# Side-chain swaps in a minibinder against a bacterial acylphosphatase

The target is a bacterial acylphosphatase.

Target sequence: MTNAEQTPDQAEDRAARVVVTGEVQGVSYRESCRRAAESRGVAGWVRNTETGTVEALFVGPGAAVDAMIDWCRTGPPAAEVAGVHVEPSDESAPDAGFTVR

Starting binder sequence: MEEIIREAEEAYERGGKNQRPFKKPLSKLFDLNFKRFKKEAEKLGEDEIIKEVEKRMEEAKNAGPEEQKKRYYILFALYAILTRLLEQ

Modelled complex:
């Protein structure tokens, strides 16, 4: 075994672009998402779209990004999530932290 | 468009089967979202996309209850993918 770094925090960062459908706007989804991302050390952003979905970019350790995707399937209590569409992304890490756009 | 549909079907197979029960009918939830989508798509001249989604909505409407649920989950996945296309 060569000189490999094998911790989740030192694994290569992964970027994922997410679109969440359902009744997801006007239910504090973006604020809740920001808090969840910050607690997990995930960078990126979240926004409401013109078509009524929530879109996000998650950048961070792969396990943390997976946890955020799982969180998206539930969202805050008032949300009614119909689906979470996930794409791998080549996007660079955004500014430090996680922003609401 | 065929690749986008295949992607939506794969998304359903990965997770759509295990969704929590909805508080309102899937048809109503999708119709409300589709109204916003259609307005944006019309502005961009994406008539082919609108026709395809409307065709699939009609197929879901005419299906039996269990098949209808599956078709609406696939429609929501398709809607998510197409939203990215329209919003850049």
């Amino acid at each position: 075994m060569t000189n490999a770094e094998q911790t989740p925090d030192q694994a290569e960062d992964r970027a994922a672009r997410v679109v969440v459908t359902g009744e997801v706007q006007g239910v504090s989804y973006r604020e809740s998402c920001r808090r969840a991302a910050e607690s997990r050390g995930v960078a990126g952003w979240v926004r409401n779209t013109e078509t009524g979905t929530v879109e996000a970019l998650f950048v961070g350790p792969g396990a943390a990004v997976d946890a955020m995707i799982d969180w998206c399937r539930t969202g805050p209590p008032a949300a009614e999530v119909a689906g979470v569409h996930v794409e791998p992304s080549d996007e660079s890490a955004p500014d430090a932290g996680f922003t609401v756009r | 468009m065929e690749e986008i549909i295949r992607e939506a079907e794969e998304a359903y197979e990965r997770g759509g089967k295990n969704q929590r029960p909805f508080k309102k009918p899937l048809s109503k939830l999708f119709d409300l979202n589709f109204k916003r989508f259609k307005k944006e798509a019309e502005k961009l001249g994406e008539d082919e996309i609108i026709k395809e989604v409307e065709k699939r909505m009609e197929e879901a409407k005419n299906a039996g209850p269990e098949e209808q649920k599956k078709r609406y989950y696939i429609l929501f996945a398709l809607y998510a993918i197409l939203t990215r296309l329209l919003e850049q």

All structures and binding effects described here are computed predictions, and none comes from experiment.

Step 1. The starting design is the parent for K23H/L29F/E87V. Binder loop residue K23 contacts target E80, L29 in helix 2 rests against target G22 and E23, and E87 in helix 4 forms a salt bridge with target R47 and hydrogen bonds to the backbone of target E50 and T51. The variant is predicted to bind worse and is dropped. It cannot be placed reliably on the target, so its contacts are unknown and no single swap can be blamed.

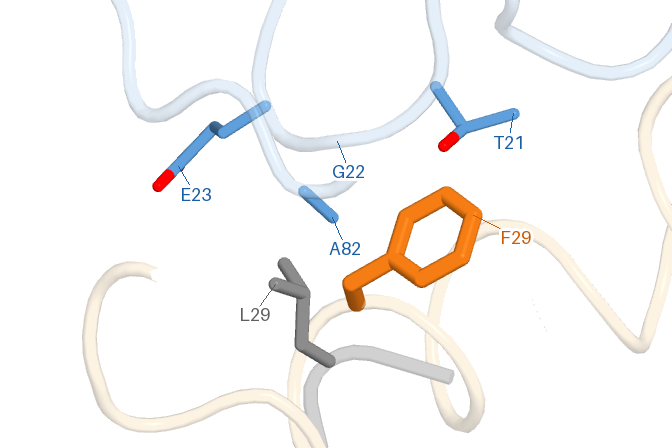
L29F near target T21, G22, E23 and A82, with the old side chain in gray, the new one in orange and target residues in blue. These views use one predicted model apiece and draw its polar contacts as dashes; the text follows the consensus of the predictions, so the two can differ.

Step 2. Y79L replaces a helix 4 tyrosine that lies against target T21, T51 and T53 and hydrogen bonds to the T51 backbone. Computed binding goes up sharply, and the variant becomes the parent. Leucine makes no lasting target contact, while binder T83 gains packing against target T51. Removing the bulky ring may let helix 4 settle better on this threonine-rich patch, outweighing the lost hydrogen bond.

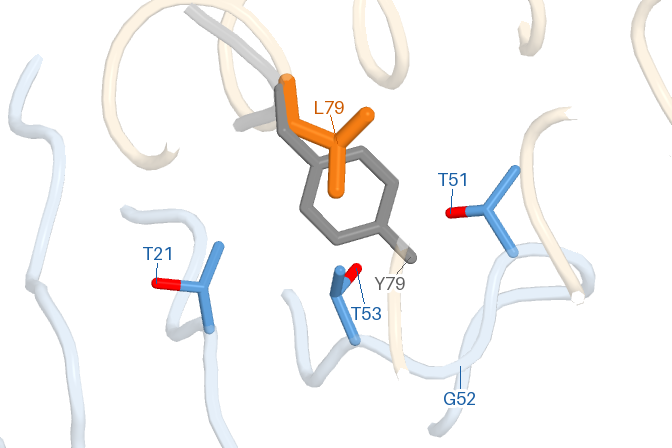
Y79L beside target T21, T51, G52 and T53.

Step 3. L29I alters a helix 2 leucine that, in the new parent, touches target E23 and E80. The calculation disfavors the swap, and leucine stays. Isoleucine contacts target G22 instead, and binder K24 picks up packing against target E23. Because isoleucine branches closer to the backbone, it probably spans the space between the glutamates less well.

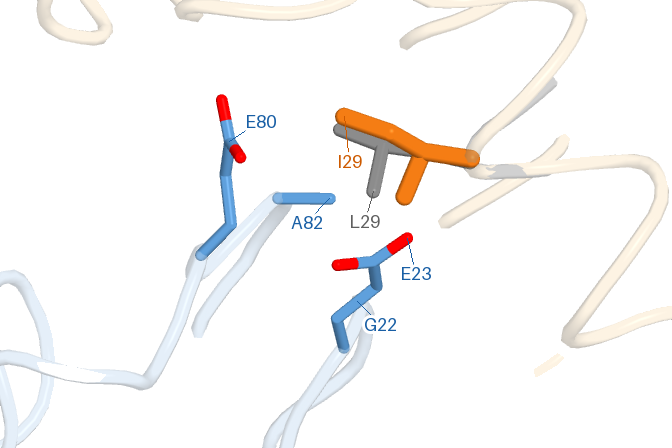
L29I with target G22, E23, E80 and A82.

Step 4. K24E reverses the charge of a binder loop lysine that forms a salt bridge with target E23 and bonds to target E80 through its backbone. The swap is predicted to be deleterious and is discarded. The backbone hydrogen bond survives, but the new carboxylate sits near both target glutamates. Exchanging attraction for repulsion is the likely cost.

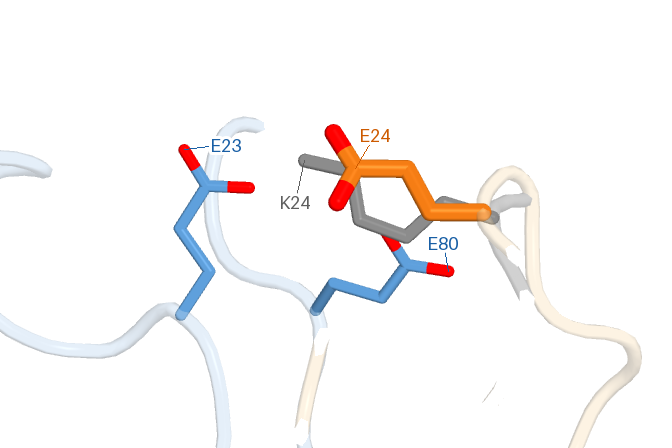
K24E near target E23 and E80.

Step 5. I81T puts a smaller, polar residue in helix 4 where isoleucine leans on target H85. Computed binding is essentially unchanged, and the parent stands. Threonine has no persistent target contact. Elsewhere, binder N33 gains a hydrogen bond to the target G52 backbone, and binder E7 is no longer near the like charge of target E87. Either the isoleucine contact is worth little or these shifts offset its loss.

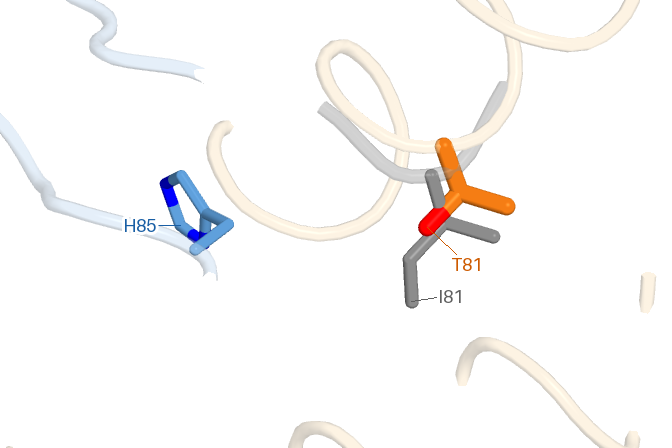
I81T next to target H85.

Step 6. R20Y/N33L/A80R changes three parts of the binder. Loop residue R20 touches target T74, N33 in helix 2 hydrogen bonds to the target G22 backbone, and A80 in helix 4 sits against target V19 and H85. The combination is strongly disfavored by the calculation and is not kept. No dependable model of the complex results. Arginine may be too large for the alanine site, and a leucine side chain cannot form the asparagine's hydrogen bond, but neither explanation is tested alone.

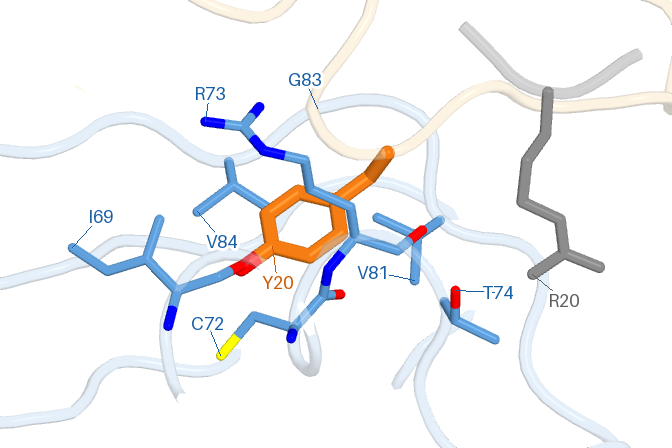
R20Y, with the variant overlaid on the parent's pose, among target residues including R73, T74, V81 and V84.

Step 7. N33Q/R36L/Y73R involves helices 2 and 4. Binder N33 bonds to the target G22 backbone, R36 bonds to target Q25 and the E50 backbone while lying over T51 and G52, and binder Y73 only grazes target A82. The variant is predicted to bind better and becomes the parent. Q33 keeps the G22 bond, adds one to the target G52 backbone and touches target T21. L36 rests on target T51, binder R73 remains marginal, and binder R20 gains contact with target P77. The longer amide plausibly helps by linking two target loops, although the three swaps cannot be credited separately.

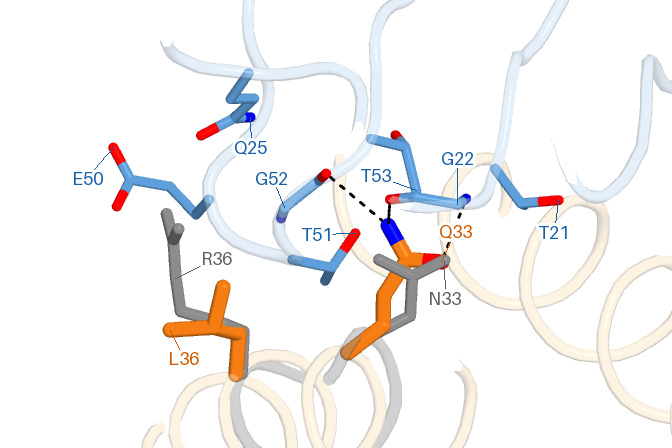
N33Q and R36L with target T21, G22, Q25 and E50 through T53.

Step 8. F22P replaces a binder loop phenylalanine that lies along target E80, V81 and A82. The calculation favors the swap, which is carried forward. Proline only brushes target E80 and V81. Binder Q19 gains a hydrogen bond to the target R73 backbone and binder K24 packs against target E23. Meanwhile binder E7 loses contact with target H85, and binder R20 loses its packing on target T74 and its bond to that residue's backbone. Proline restricts the main chain, so the benefit may come from loop shape more than from direct contact.

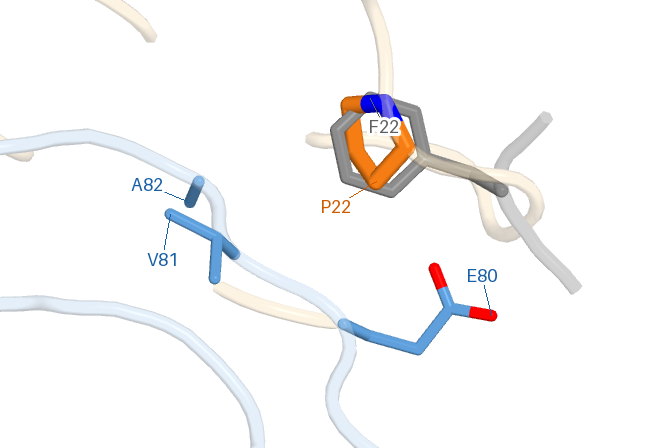
F22P alongside target E80, V81 and A82.

Step 9. L32F/E40D/E87M again alters helices 2 and 4. Binder L32 skims target E23, and E40 touches target E50 and T51 despite sharing the charge of E50. Binder E87 pairs with target R47 and bonds to the E50 backbone, close to the negative target E55. Computed binding goes down steeply, and the parent is retained. F32 stays peripheral, D40 loses its packing but remains near E50, and M87 trades its polar bonds for contact with target T51. The combined losses around this target loop may be responsible, but each swap's share is unknown.

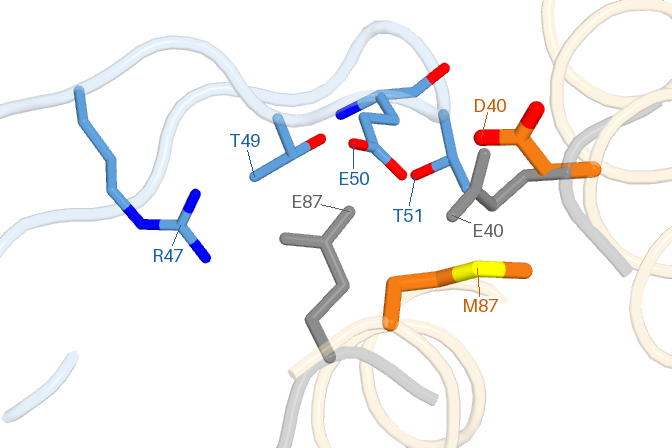
E87M and E40D near target R47, T49, E50 and T51.

Step 10. E7H replaces a helix 1 glutamate that lies near the like charge of target E87. The swap is predicted to be neutral and is not adopted. Histidine hydrogen bonds to target E87, which looks like better chemistry, so the contacts do not explain the lack of gain. This position may contribute little.

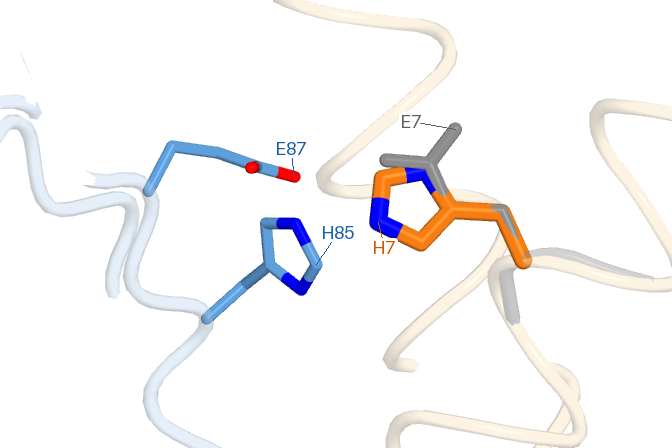
E7H with target H85 and E87.

Step 11. K23H, now made alone, changes the loop lysine that rests against target E80 and bonds to it through the binder backbone. The calculation shows no clear preference, and lysine stays. Histidine preserves both interactions and adds a side-chain hydrogen bond to E80. This tolerance suggests that the loss in step 1 involves the other swaps, although the parent there is different.

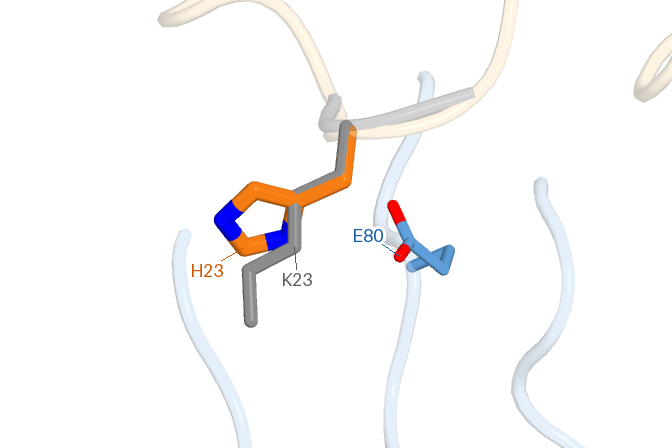
K23H beside target E80.

Step 12. K23R/L36T/E87K changes the binder residues that respectively contact target E80, rest on target T51, and bond to target R47 and the E50 backbone. Computed binding stays about level, so the parent remains. R23 adds a salt bridge with E80 and hydrogen bonds to the backbone of target P77 and A79, and T36 still touches T51. K87 scarcely reaches R47, and binder T83 loses its packing on T51. Gains may cancel losses, but the R47 salt bridge appears dispensable in this combination, so its loss alone may not account for step 9.

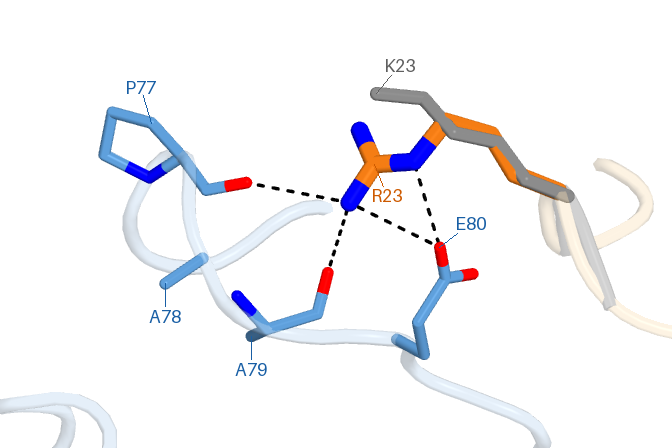
K23R with target P77, A78, A79 and E80.

Step 13. L29M/F76L/A80M exchanges three nonpolar binder residues. L29 contacts target E23 and E80, while in helix 4 F76 covers target T21 and A82 and A80 meets target V19 and H85. The set is predicted to be highly deleterious and is rejected. The binder's placement is too uncertain to assign contacts. As in step 6, a long side chain replaces A80, which hints at crowding against the target strands, though both variants carry other swaps.

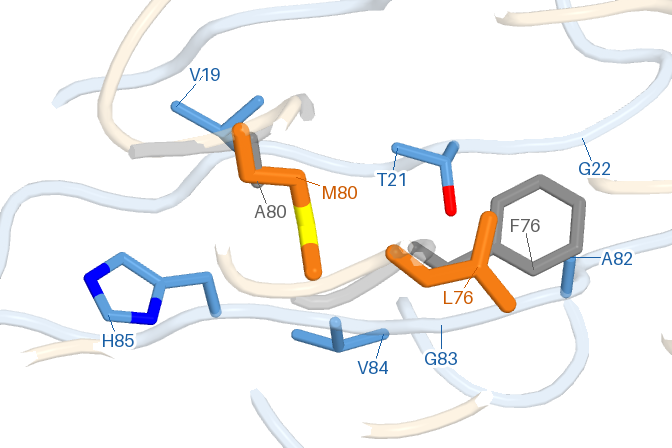
A80M and F76L among target residues including V19, T21, A82 and H85.

Step 14. I81H places an imidazole ring where the helix 4 isoleucine touches target H85. This variant is predicted to bind worse, and isoleucine is kept. Histidine loses the H85 contact and only grazes target E87, while binder E87 gains packing on target E50. Since threonine also gives up the H85 contact without penalty, the size or shape of the ring is the more likely problem.

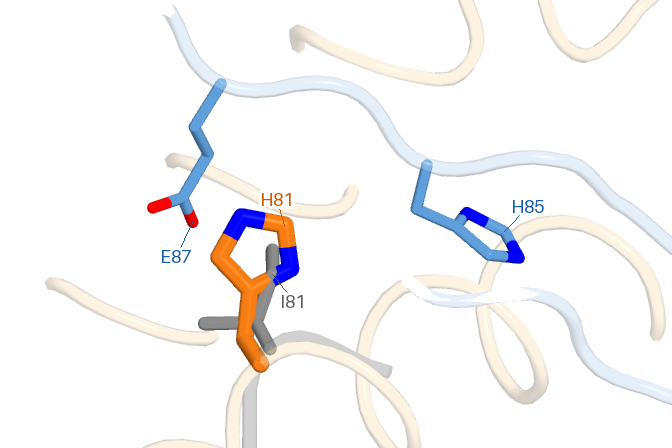
I81H near target H85 and E87.

Step 15. K23R is made by itself, at the loop lysine that packs against target E80 and bonds to it through the backbone. The predicted effect is neutral, and the parent is unchanged. Arginine again forms a salt bridge with E80 and bonds to the backbone of target P77 and A79, and binder K24 gains contact with E80. Lysine, histidine and arginine all retain the backbone bond and packing, which may matter more than additional side-chain bonds.

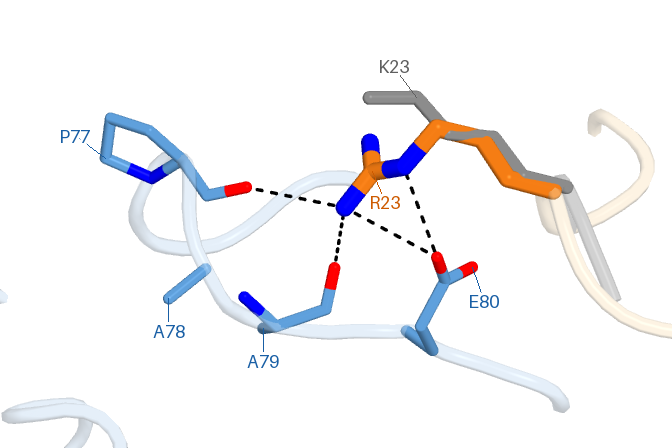
K23R beside target P77 through E80.

Step 16. R20E reverses the charge of a binder loop arginine that hydrogen bonds to target T74. Computed binding hardly moves, and the swap is left out. Glutamate makes only glancing contact with target V81, while the backbone of binder K24 gains a bond to target E80. The T74 bond therefore seems minor or readily compensated.

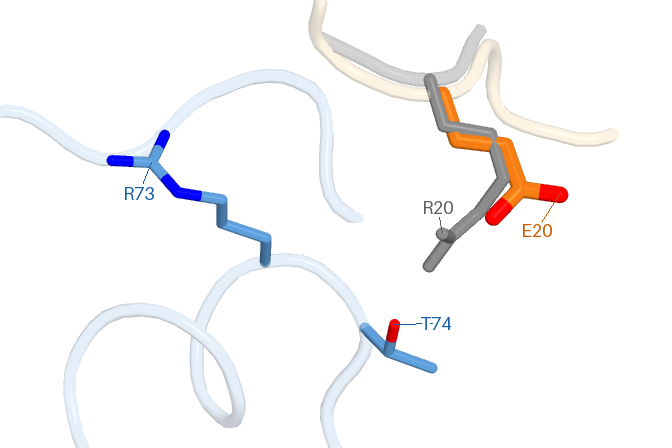
R20E near target R73 and T74.

The best design in the series is the parent established in step 8. It carries F22P/N33Q/R36L/Y73R/Y79L and is predicted to bind far better than the start, with a confidently modelled interface.

Final binder sequence: MEEIIREAEEAYERGGKNQRPPKKPLSKLFDLQFKLFKKEAEKLGEDEIIKEVEKRMEEAKNAGPEEQKKRYRILFALLAILTRLLEQ

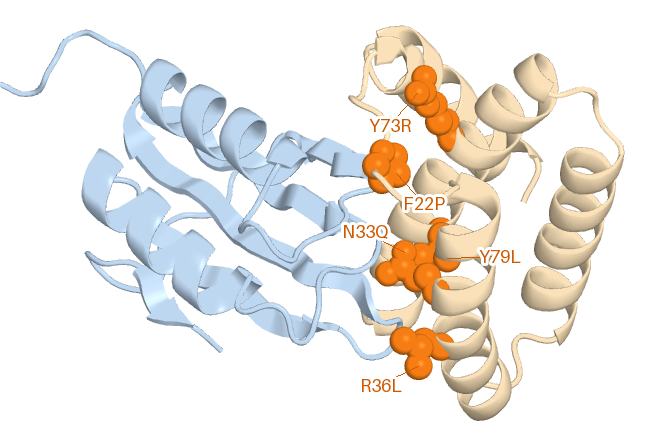
The final complex, with the target in pale blue, the binder in pale orange and side chains that differ from the start as orange spheres.

The predictions favor a binder that lays helix 4 closely against the target strands. In the modelled interface, binder F76 covers target T21 and A82, a small A80 meets target V19 and H85, and T83 engages target T49 and T51. Binder R84 forms salt bridges with target E55 and E87, and binder E87 with target R47. None of these binder positions is varied alone, so their individual requirements remain inferences. The clearest single preference is for leucine over tyrosine at binder position 79, even though leucine has less contact with the target.

Against the target loops, the predictions favor proline at binder position 22, a positive lysine at 24 facing target E23, and leucine at 29. Glutamine at 33, which reaches the backbone of target G22 and G52, is favored as a set with leucine at 36 and arginine at 73. Binder positions 7, 20 and 23 tolerate the single swaps tried. The calculations argue against a negative charge at 24, isoleucine at 29 and histidine at 81. Less certainly, they also argue against long side chains at 80 and against giving up the contacts of binder E40 and E87 together.